# An antibody Fv against an acyl carrier protein

## The starting design

The starting design was an antibody Fv set against an acyl carrier protein from Planctomycetota. All structures and binding outcomes here are computed predictions, and none was tested by experiment.

Target sequence: MKNPLVIEQELLEFVSQNADYTGEMDKTVDLIDESILDSLLVTDLALFIESSYGVTLGVGDISPGKMRSVERIAQLVCTKLEKAAKAA

Starting Fv: VH: QVQLVQSGAEVKKPGSSVKVSCKASGGIFSDYGISWVRQAPGQGLEWMGGIILEDDSTNYAQKFQGRVTITADESTSTAYMELSSLRSEDTAVYYCARWGGELTGLFGMDVWGQGTMVTVSS VL: QSVLTQPPSVSGAPGQRVTISCTGGNSNIGKNLLVHWYQQLPGAAPKLLIYGNKVRPSGVPDRFSGSQSGTSASLAITGLQADDEADYYCQSLEFRQQAWFFGGGTQLTVL

Folding the sequences together gives this model.
């Protein structure tokens, strides 16, 4: 399994490159309160996660609470990877 | 393929409640959301609320907050919408629709029930 | 005012091209609009026509297309046919509140 810190950094880079955000992006920035994460970016992010990590997000995963920061998105991805490894 | 079949038409008096069912067949019931959308005669589509079947979390349109309750029963693969304190302006066709069943259509409502006519009259 | 604004009606002759606009009148929907389009034939439930601004589900003819720029999206119908006479709705999810919004609908008449 890929290092969780590497996954977090890659997600941070994706969000930073695809967001129209003028502040300094770090893993704790509130993507909802800063109006960074909208339906279009969520859709692009889900596709990036699937292509990069082989993780499919379901409707229960794309909630504002689970996607509020890059840190939480990385935790979600790592949880999905752990579940996939156990099911194998 | 997922199919959604709704309960039959209802005639209700003002002040009463209605509960419409939406039975799903095909697919895994817990893998998507169910939304409820209504359409008054000659009018447009209006989203009322929805439920995520995995965890039963619900969201309601502000207009209906306090009057609408959406639930689901996994054992029967059925979602329900209950609207209380009915008024004449609640006369409409009520649809259920699935969303989130496939990643590429994540936010699209790709399967619709046939609709349930609810008439509110004295 | 509606979060998503559509013209109330459009018309065209058979074989012609028509477009239906959908505009976010409120920035709460996001800086870049993501819409889905639905066709509602007379007496029928709505049917998903275009999702994610431009993707056609299986079975939708390629004469239906979608596009988006900023807070505006457009549905184009080419080779207009009598059977295209219907109401058309755009829809978007406001992600922060997890609230769905439909446009007011556009009645397409084929003359």
């Amino acid at each position: 399994m890929k290092n969780p810190l590497v996954i977090e950094q890659e997600l941070l880079e994706f969000v930073s490159q695809n967001a129209d955000y003028t502040g300094e992006m770090d893993k704790t920035v509130d993507l909802i309160d800063e109006s960074i994460l909208d339906s279009l970016l969520v859709t692009d992010l889900a596709l990036f996660i699937e292509s990069s990590y082989g993780v499919t997000l379901g409707v229960g995963d794309i909630s504002p609470g689970k996607m509020r920061s890059v840190e939480r998105i990385a935790q979600l991805v790592c949880t999905k990877l752990e579940k996939a490894a156990k099911a194998a | 393929q997922v199919q959604l079949v709704q309960s039959g038409a209802e005639v209700k008096k003002p002040g009463s409640s209605v509960k419409v069912s939406c039975k799903a067949s095909g697919g895994i019931f817990s893998d998507y959301g169910i939304s409820w959308v209504r359409q008054a005669p000659g009018q447009g589509l209006e989203w009322m609320g929805g439920i995520i079947l995995e965890d039963d979390s619900t969201n309601y349109a502000q207009k209906f907050q306090g009057r609408v309750t959406i639930t689901a029963d996994e054992s029967t693969s059925t979602a329900y919408m209950e609207l209380s304190s009915l008024r004449s302006e609640d006369t409409a066709v009520y649809y259920c629709a699935r969303w989130g069943g496939e990643l590429t259509g994540l936010f699209g409502m790709d399967v619709w029930g046939q609709g349930t006519m609810v008439t509110v009259s004295s | 005012q509606s979060v998503l604004t559509q013209p109330p009606s459009v018309s065209g002759a058979p074989g012609q091209r028509v477009t239906i606009s959908c505009t976010g009148g409120n920035s709460n929907i996001g800086k870049n609009l993501l819409v889905h389009w639905y066709q509602q034939l007379p007496g029928a439930a709505p049917k998903l026509l275009i999702y994610g601004n431009k993707v056609r589900p299986s079975g939708v003819p390629d004469r239906f297309s979608g596009s988006q720029s900023g807070t505006s999206a457009s549905l184009a119908i080419t080779g207009l046919q009598a059977d295209d006479e219907a109401d058309y709705y755009c829809q978007s999810l406001e992600f922060r509140q997890q609230a769905w919004f439909f446009g007011g609908g556009t009645q397409l008449t084929v003359l």

The prefixes H: and L: mark the binder's heavy and light chains, and residues without a prefix belong to the target. Numbering is sequential along each chain and follows no antibody scheme.

The heavy chain made mainly hydrophobic contacts. H:Ile52 in CDR-H2 and H:Trp99 in CDR-H3 rested on Val59. Further along CDR-H3, H:Leu103 lay against Leu47 and Glu50, H:Leu106 against Ile62, and H:Phe107 against Ser39, Val42 and Ile62.

In CDR-L1, L:Lys31 formed a salt bridge with Asp20, L:Asn32 touched Leu40, and L:Leu34 covered Ser39 and Leu40. In CDR-L3, the L:Leu93 backbone hydrogen-bonded to Ser39, L:Phe95 sat among Ile32, Leu37, Asp38, Val42, Ile62 and Pro64, L:Arg96 paired with Asp33, and L:Gln98 met Pro64.

## Trial 1: H:I52H/H:F107Y/L:R96I

In the prediction, H:I52H/H:F107Y/L:R96I appeared detrimental to binding. The pose shifted, with H:His52 meeting Gly58 instead of Val59, and H:Tyr107 leaving the Ser39, Val42 and Ile62 patch for Leu47. L:Ile96 could not keep the Asp33 salt bridge. L:Asn32 gained hydrogen bonds to Asp38 and Ser39, but the L:Lys31 salt bridge and L:Leu93 backbone bond disappeared. No single swap could be blamed, and none was kept.

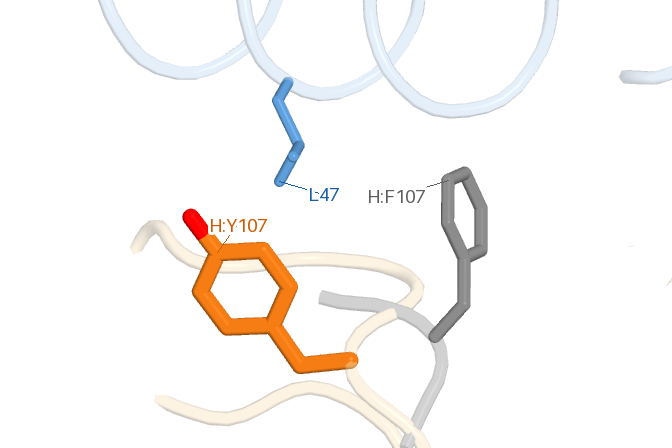
H:F107Y near Leu47, with the old binder overlaid on the new pose, the old side chain gray, the new one orange and target residues blue. In every panel, a dashed line is a polar contact in that particular model; the description keeps to bonds found in a majority of the models.

## Trial 2: H:L103I/L:N32G/L:R96I

Incorporating H:L103I/L:N32G/L:R96I was predicted to reduce affinity sharply. No reliable pose emerged. The swaps reshaped the side chain on Leu47, removed the one on Leu40 and took away the charge facing Asp33, so several losses may have added up.

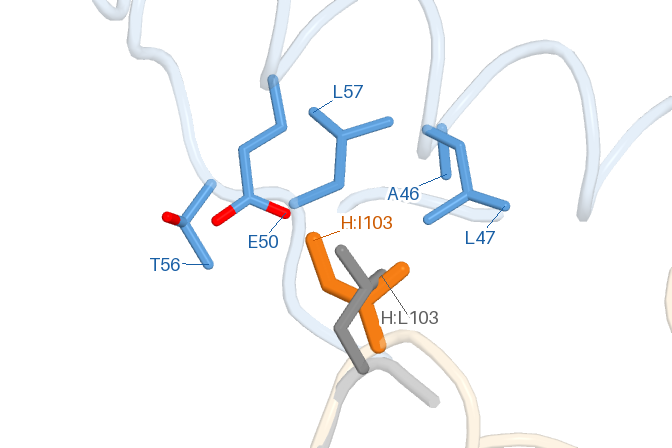
H:L103I with Ala46, Leu47 and Glu50.

## Trial 3: L:R96Y

The thing to know about L:R96Y is that it weakened the modelled interaction. Arginine had lain against Ile32 while pairing with Asp33, whereas tyrosine only grazed Pro64. H:Phe107 also lost Ile62, although H:Gly105 gained a backbone bond to Leu57 and L:Leu34 reached Thr43. This isolated swap suggested that a long, positive side chain suited the acidic site.

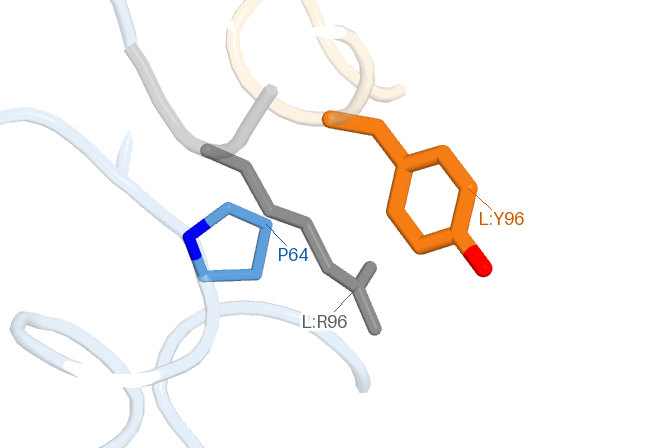
L:R96Y near Pro64, with the old binder overlaid on the new pose.

## Trial 4: H:I52F/L:L93V/L:R96L

H:I52F/L:L93V/L:R96L appeared unfavorable for predicted binding. H:Phe52 covered Gly60 as well as Val59, and L:Val93 kept the backbone bond to Ser39. L:Leu96 still touched Ile32 but had no charge for Asp33, and L:Gln98 lost Pro64. The missing salt bridge was a plausible cause, though the other swaps may have contributed.

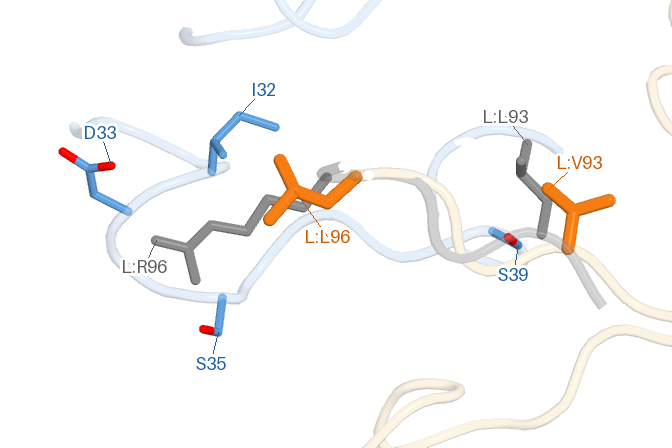
L:R96L and L:L93V with Ile32, Asp33 and Ser39.

## Trial 5: H:E54D/H:L106P/L:K31A

Incorporating H:E54D/H:L106P/L:K31A cut the expected affinity severely. The complex could not be placed with confidence. H:Glu54 in CDR-H2 had only brushed Gly60, but H:Leu106 had rested on Ile62 and L:Lys31 had paired with Asp20. Proline may have distorted CDR-H3, while alanine could not form a salt bridge. Their effects could not be separated.

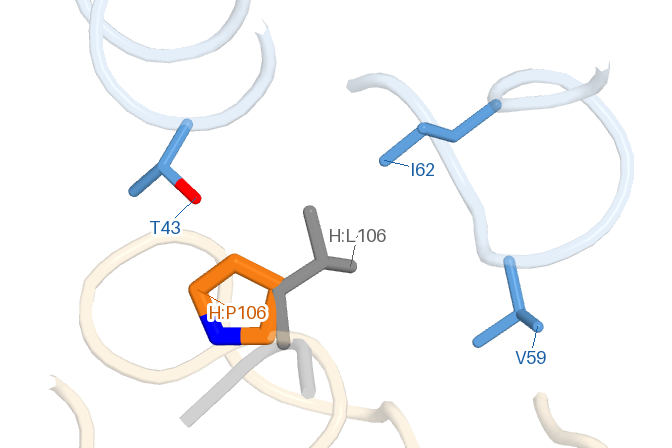
H:L106P with Thr43, Val59 and Ile62.

## Trial 6: L:N32M

The point about L:N32M is that it left the predicted interaction about the same. Methionine lay on Leu40 as asparagine had, while the L:Leu93 backbone bond to Ser39 was lost. A more hydrophobic side chain brought no net benefit, and the starting design remained the best design so far.

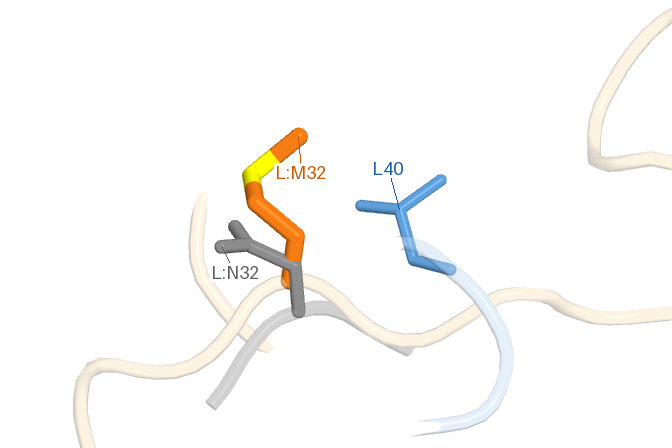
L:N32M beside Leu40.

## Trial 7: H:G33N/L:G30K/L:L93S

H:G33N/L:G30K/L:L93S appeared highly detrimental to modelled binding. It yielded no dependable pose. H:Gly33 in CDR-H1 had sat just at Val59, and L:Gly30 in CDR-L1 just at Asp38. Adding side chains there may have crowded the interface or strained the loops, though shrinking L:Leu93 beside Ser39 could also have mattered.

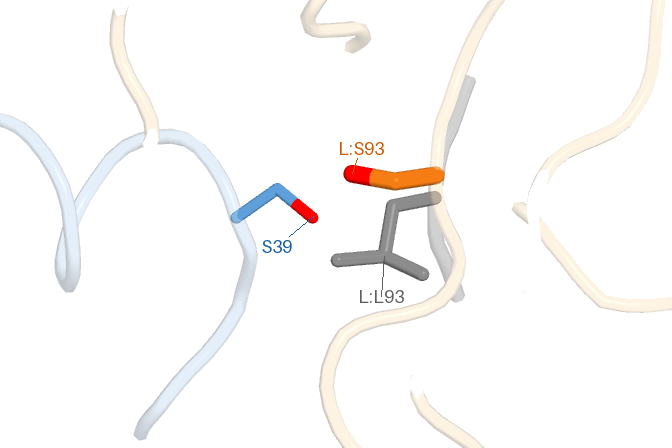
L:L93S beside Ser39.

## Trial 8: L:L34S

Incorporating L:L34S was expected to reduce affinity greatly. Leucine had covered Ser39 and Leu40 on a target helix, and with serine no trustworthy pose was found. The shorter side chain probably could not fill that space.

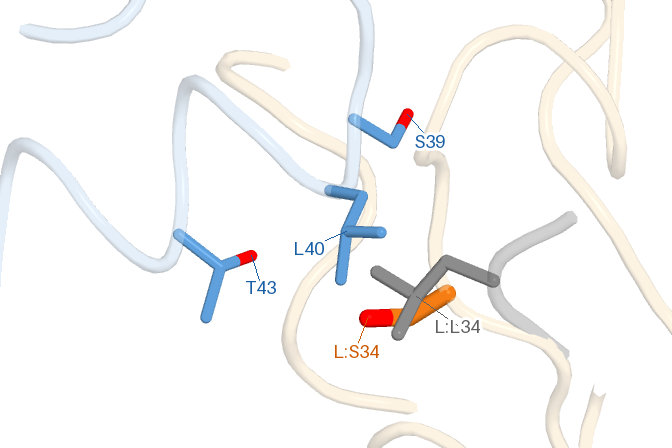
L:L34S with Ser39, Leu40 and Thr43, the variant overlaid on the earlier design's pose.

## Trial 9: L:F95N

What matters about L:F95N is that it drastically weakened the predicted interaction. The phenyl ring had nestled in a largely hydrophobic hollow lined by Ile32, Leu37, Val42, Ile62 and Pro64. Small, polar asparagine gave no credible pose, suggesting that the ring served as an anchor.

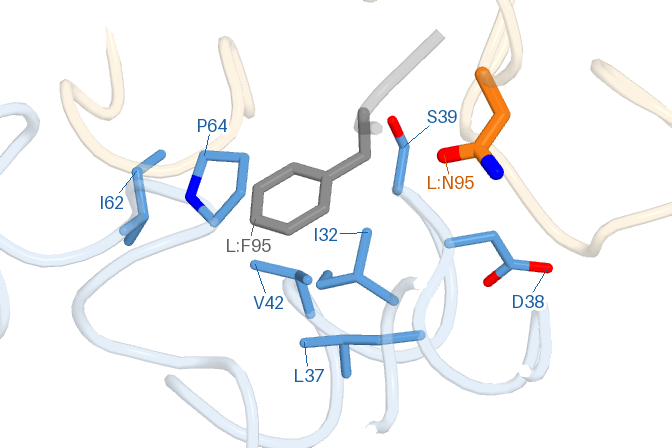
L:F95N among Ile32, Leu37, Val42, Ile62 and Pro64, the variant overlaid on the earlier design's pose.

## Trial 10: H:W99Q/H:L103W/L:L93F

H:W99Q/H:L103W/L:L93F appeared very harmful to computed binding. The pose became uncertain. Glutamine removed the aromatic surface on Val59, while large rings replaced the leucines near Leu47 and Ser39. Lost packing and crowding were both possible causes.

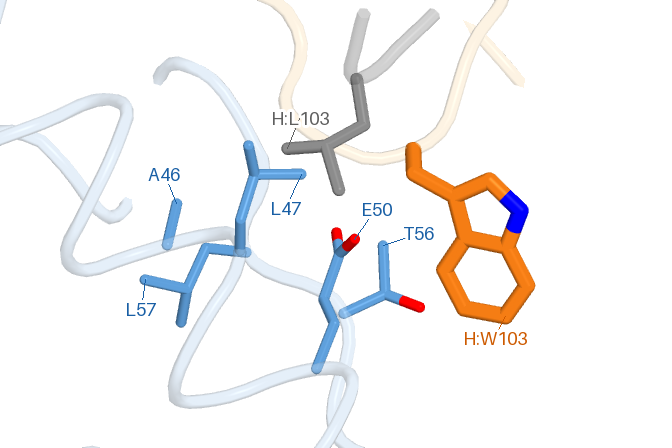
H:L103W with Ala46, Leu47 and Glu50.

## Trial 11: H:T104E

Incorporating H:T104E was predicted to boost affinity. Neither threonine nor glutamate held a consistent target contact at this CDR-H3 position, so the contacts did not explain the gain. An effect on loop shape was possible. The variant became the best design so far.

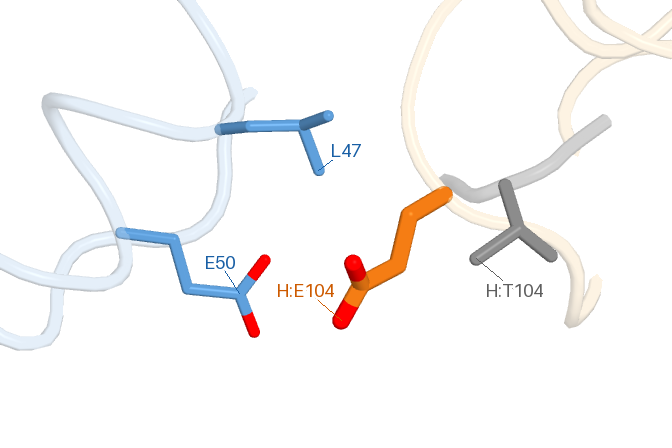
H:T104E near Leu47 and Glu50.

## Trial 12: H:L103V

The thing to know about H:L103V is that it strengthened the modelled interaction. In the design carrying H:Glu104, H:Leu103 no longer touched the target consistently. Valine settled against Ala46 and Leu47, and H:Phe107 regained Ser39. The compact side chain may have seated CDR-H3 better against this helix. The swap was carried forward.

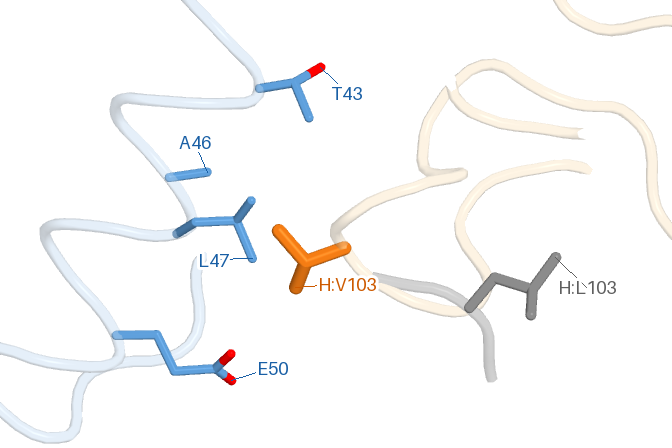
H:L103V with Thr43, Ala46, Leu47 and Glu50, the old binder overlaid on the new pose.

## Trial 13: H:G100V

H:G100V appeared strongly detrimental to predicted binding. This CDR-H3 glycine had just grazed Val59, and valine left no convincing pose. The position probably lacked room for a branched side chain or needed glycine's backbone freedom. Glycine stayed.

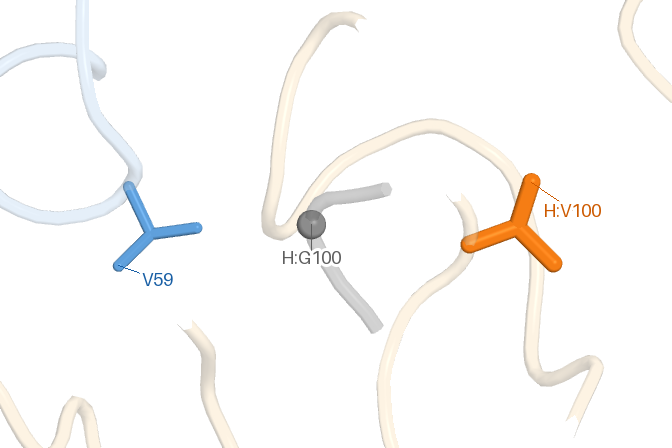
H:G100V beside Val59, the variant overlaid on the earlier design's pose.

## Trial 14: L:L93H

Incorporating L:L93H raised the expected affinity. Histidine kept the backbone bond to Ser39 and added a side-chain hydrogen bond to it, something leucine cannot do. L:Gln98 also gained a bond to the Ile62 backbone. These polar contacts plausibly explained the gain, and the swap joined the best design so far.

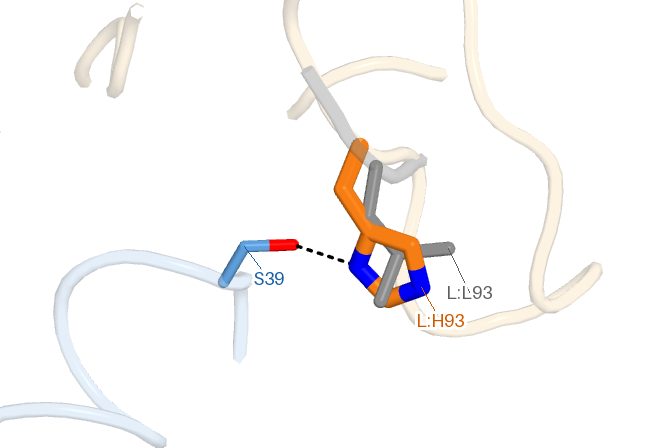
L:L93H beside Ser39.

## Trial 15: H:S30R

The point about H:S30R is that it left the computed interaction essentially alone. Neither side chain made lasting contact from this CDR-H1 position, so the added charge apparently found no partner. The swap was not kept.

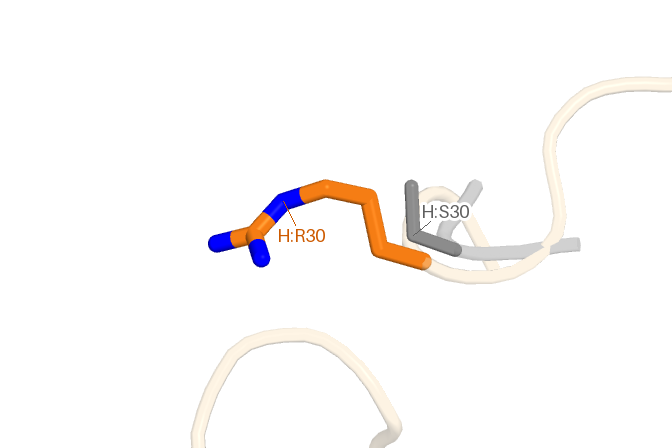
H:S30R, with no target residue near enough to be drawn.

## Trial 16: L:L34D

L:L34D appeared inconsequential for predicted binding. Aspartate covered Ser39 and Leu40 as leucine had, although L:Gln98 lost its bond to Ile62. Aspartate branches like leucine and reaches further than serine, so shape may have mattered more than hydrophobicity, though serine was tried in an earlier design. Leucine stayed.

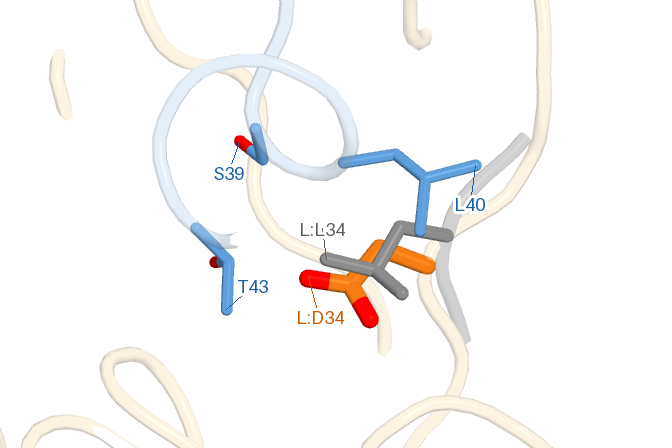
L:L34D with Ser39, Leu40 and Thr43.

## Trial 17: H:Y32L/H:D56G/L:N32R

Incorporating H:Y32L/H:D56G/L:N32R was predicted to boost affinity. H:Leu32 in CDR-H1 merely brushed Val59, like the tyrosine before it, and H:Gly56 in CDR-H2 stayed out of regular contact, like the aspartate. L:Asn32 had only skimmed Asp38 and Leu40, whereas L:Arg32 lay against both and formed a salt bridge with Asp38. That bridge offered the clearest explanation, but the arginine was not tested alone. All three swaps were kept.

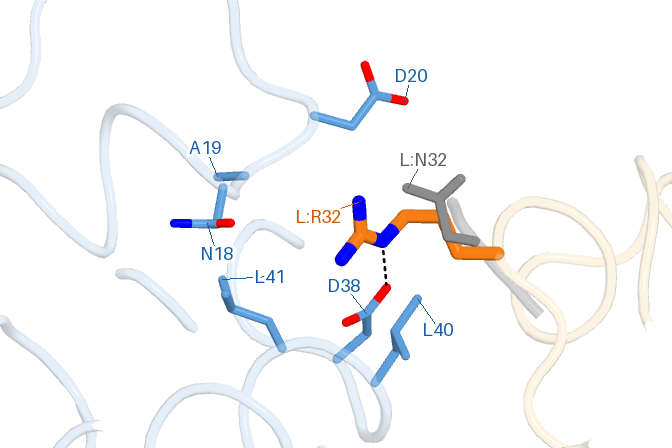
L:N32R with Asp20, Asp38, Leu40 and Leu41.

## The final design

The best design overall carried H:Y32L/H:D56G/H:L103V/H:T104E/L:N32R/L:L93H. Its predicted binding was far better than the start's, and its interface was modelled with confidence. H:Glu104 now touched Leu47, while L:Lys31 was no longer among the main contacts.

Final Fv: VH: QVQLVQSGAEVKKPGSSVKVSCKASGGIFSDLGISWVRQAPGQGLEWMGGIILEDGSTNYAQKFQGRVTITADESTSTAYMELSSLRSEDTAVYYCARWGGEVEGLFGMDVWGQGTMVTVSS VL: QSVLTQPPSVSGAPGQRVTISCTGGNSNIGKRLLVHWYQQLPGAAPKLLIYGNKVRPSGVPDRFSGSQSGTSASLAITGLQADDEADYYCQSHEFRQQAWFFGGGTQLTVL

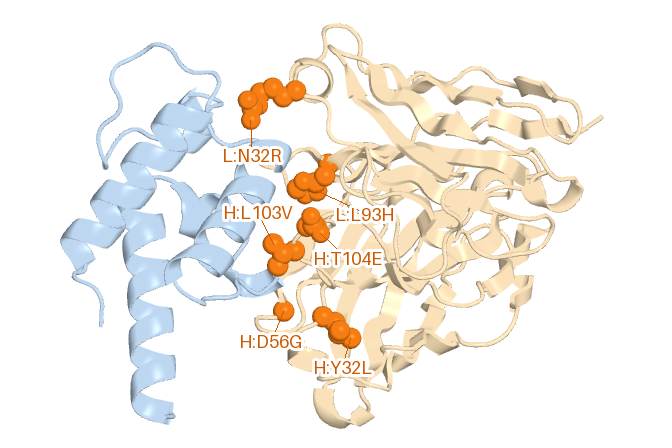
The whole final complex, with the target pale blue, the binder pale orange and side chains that differ from the start as orange spheres.

## What this target wants from a binder

The predictions favored hydrophobic packing bordered by specific polar contacts. Aromatic L:Phe95 filled the hollow around Ile32, Val42 and Ile62, with H:Leu106 and H:Phe107 alongside. H:Ile52 and H:Trp99 covered Val59, though these four heavy-chain residues were never changed singly. Compact H:Val103 suited Ala46 and Leu47, and glutamate was preferred to threonine next door for unclear reasons.

At the polar border, the models favored L:Arg96 opposite Asp33, hydrogen-bonding L:His93 at Ser39 and, less certainly, L:Arg32 opposite Asp38. L:Leu34 seemed to need its reach and shape over Ser39 and Leu40.

The predictions argued against a small polar replacement for L:Phe95, shortening L:Leu34 to serine, removing the charge of L:Arg96 and adding bulk at H:Gly100.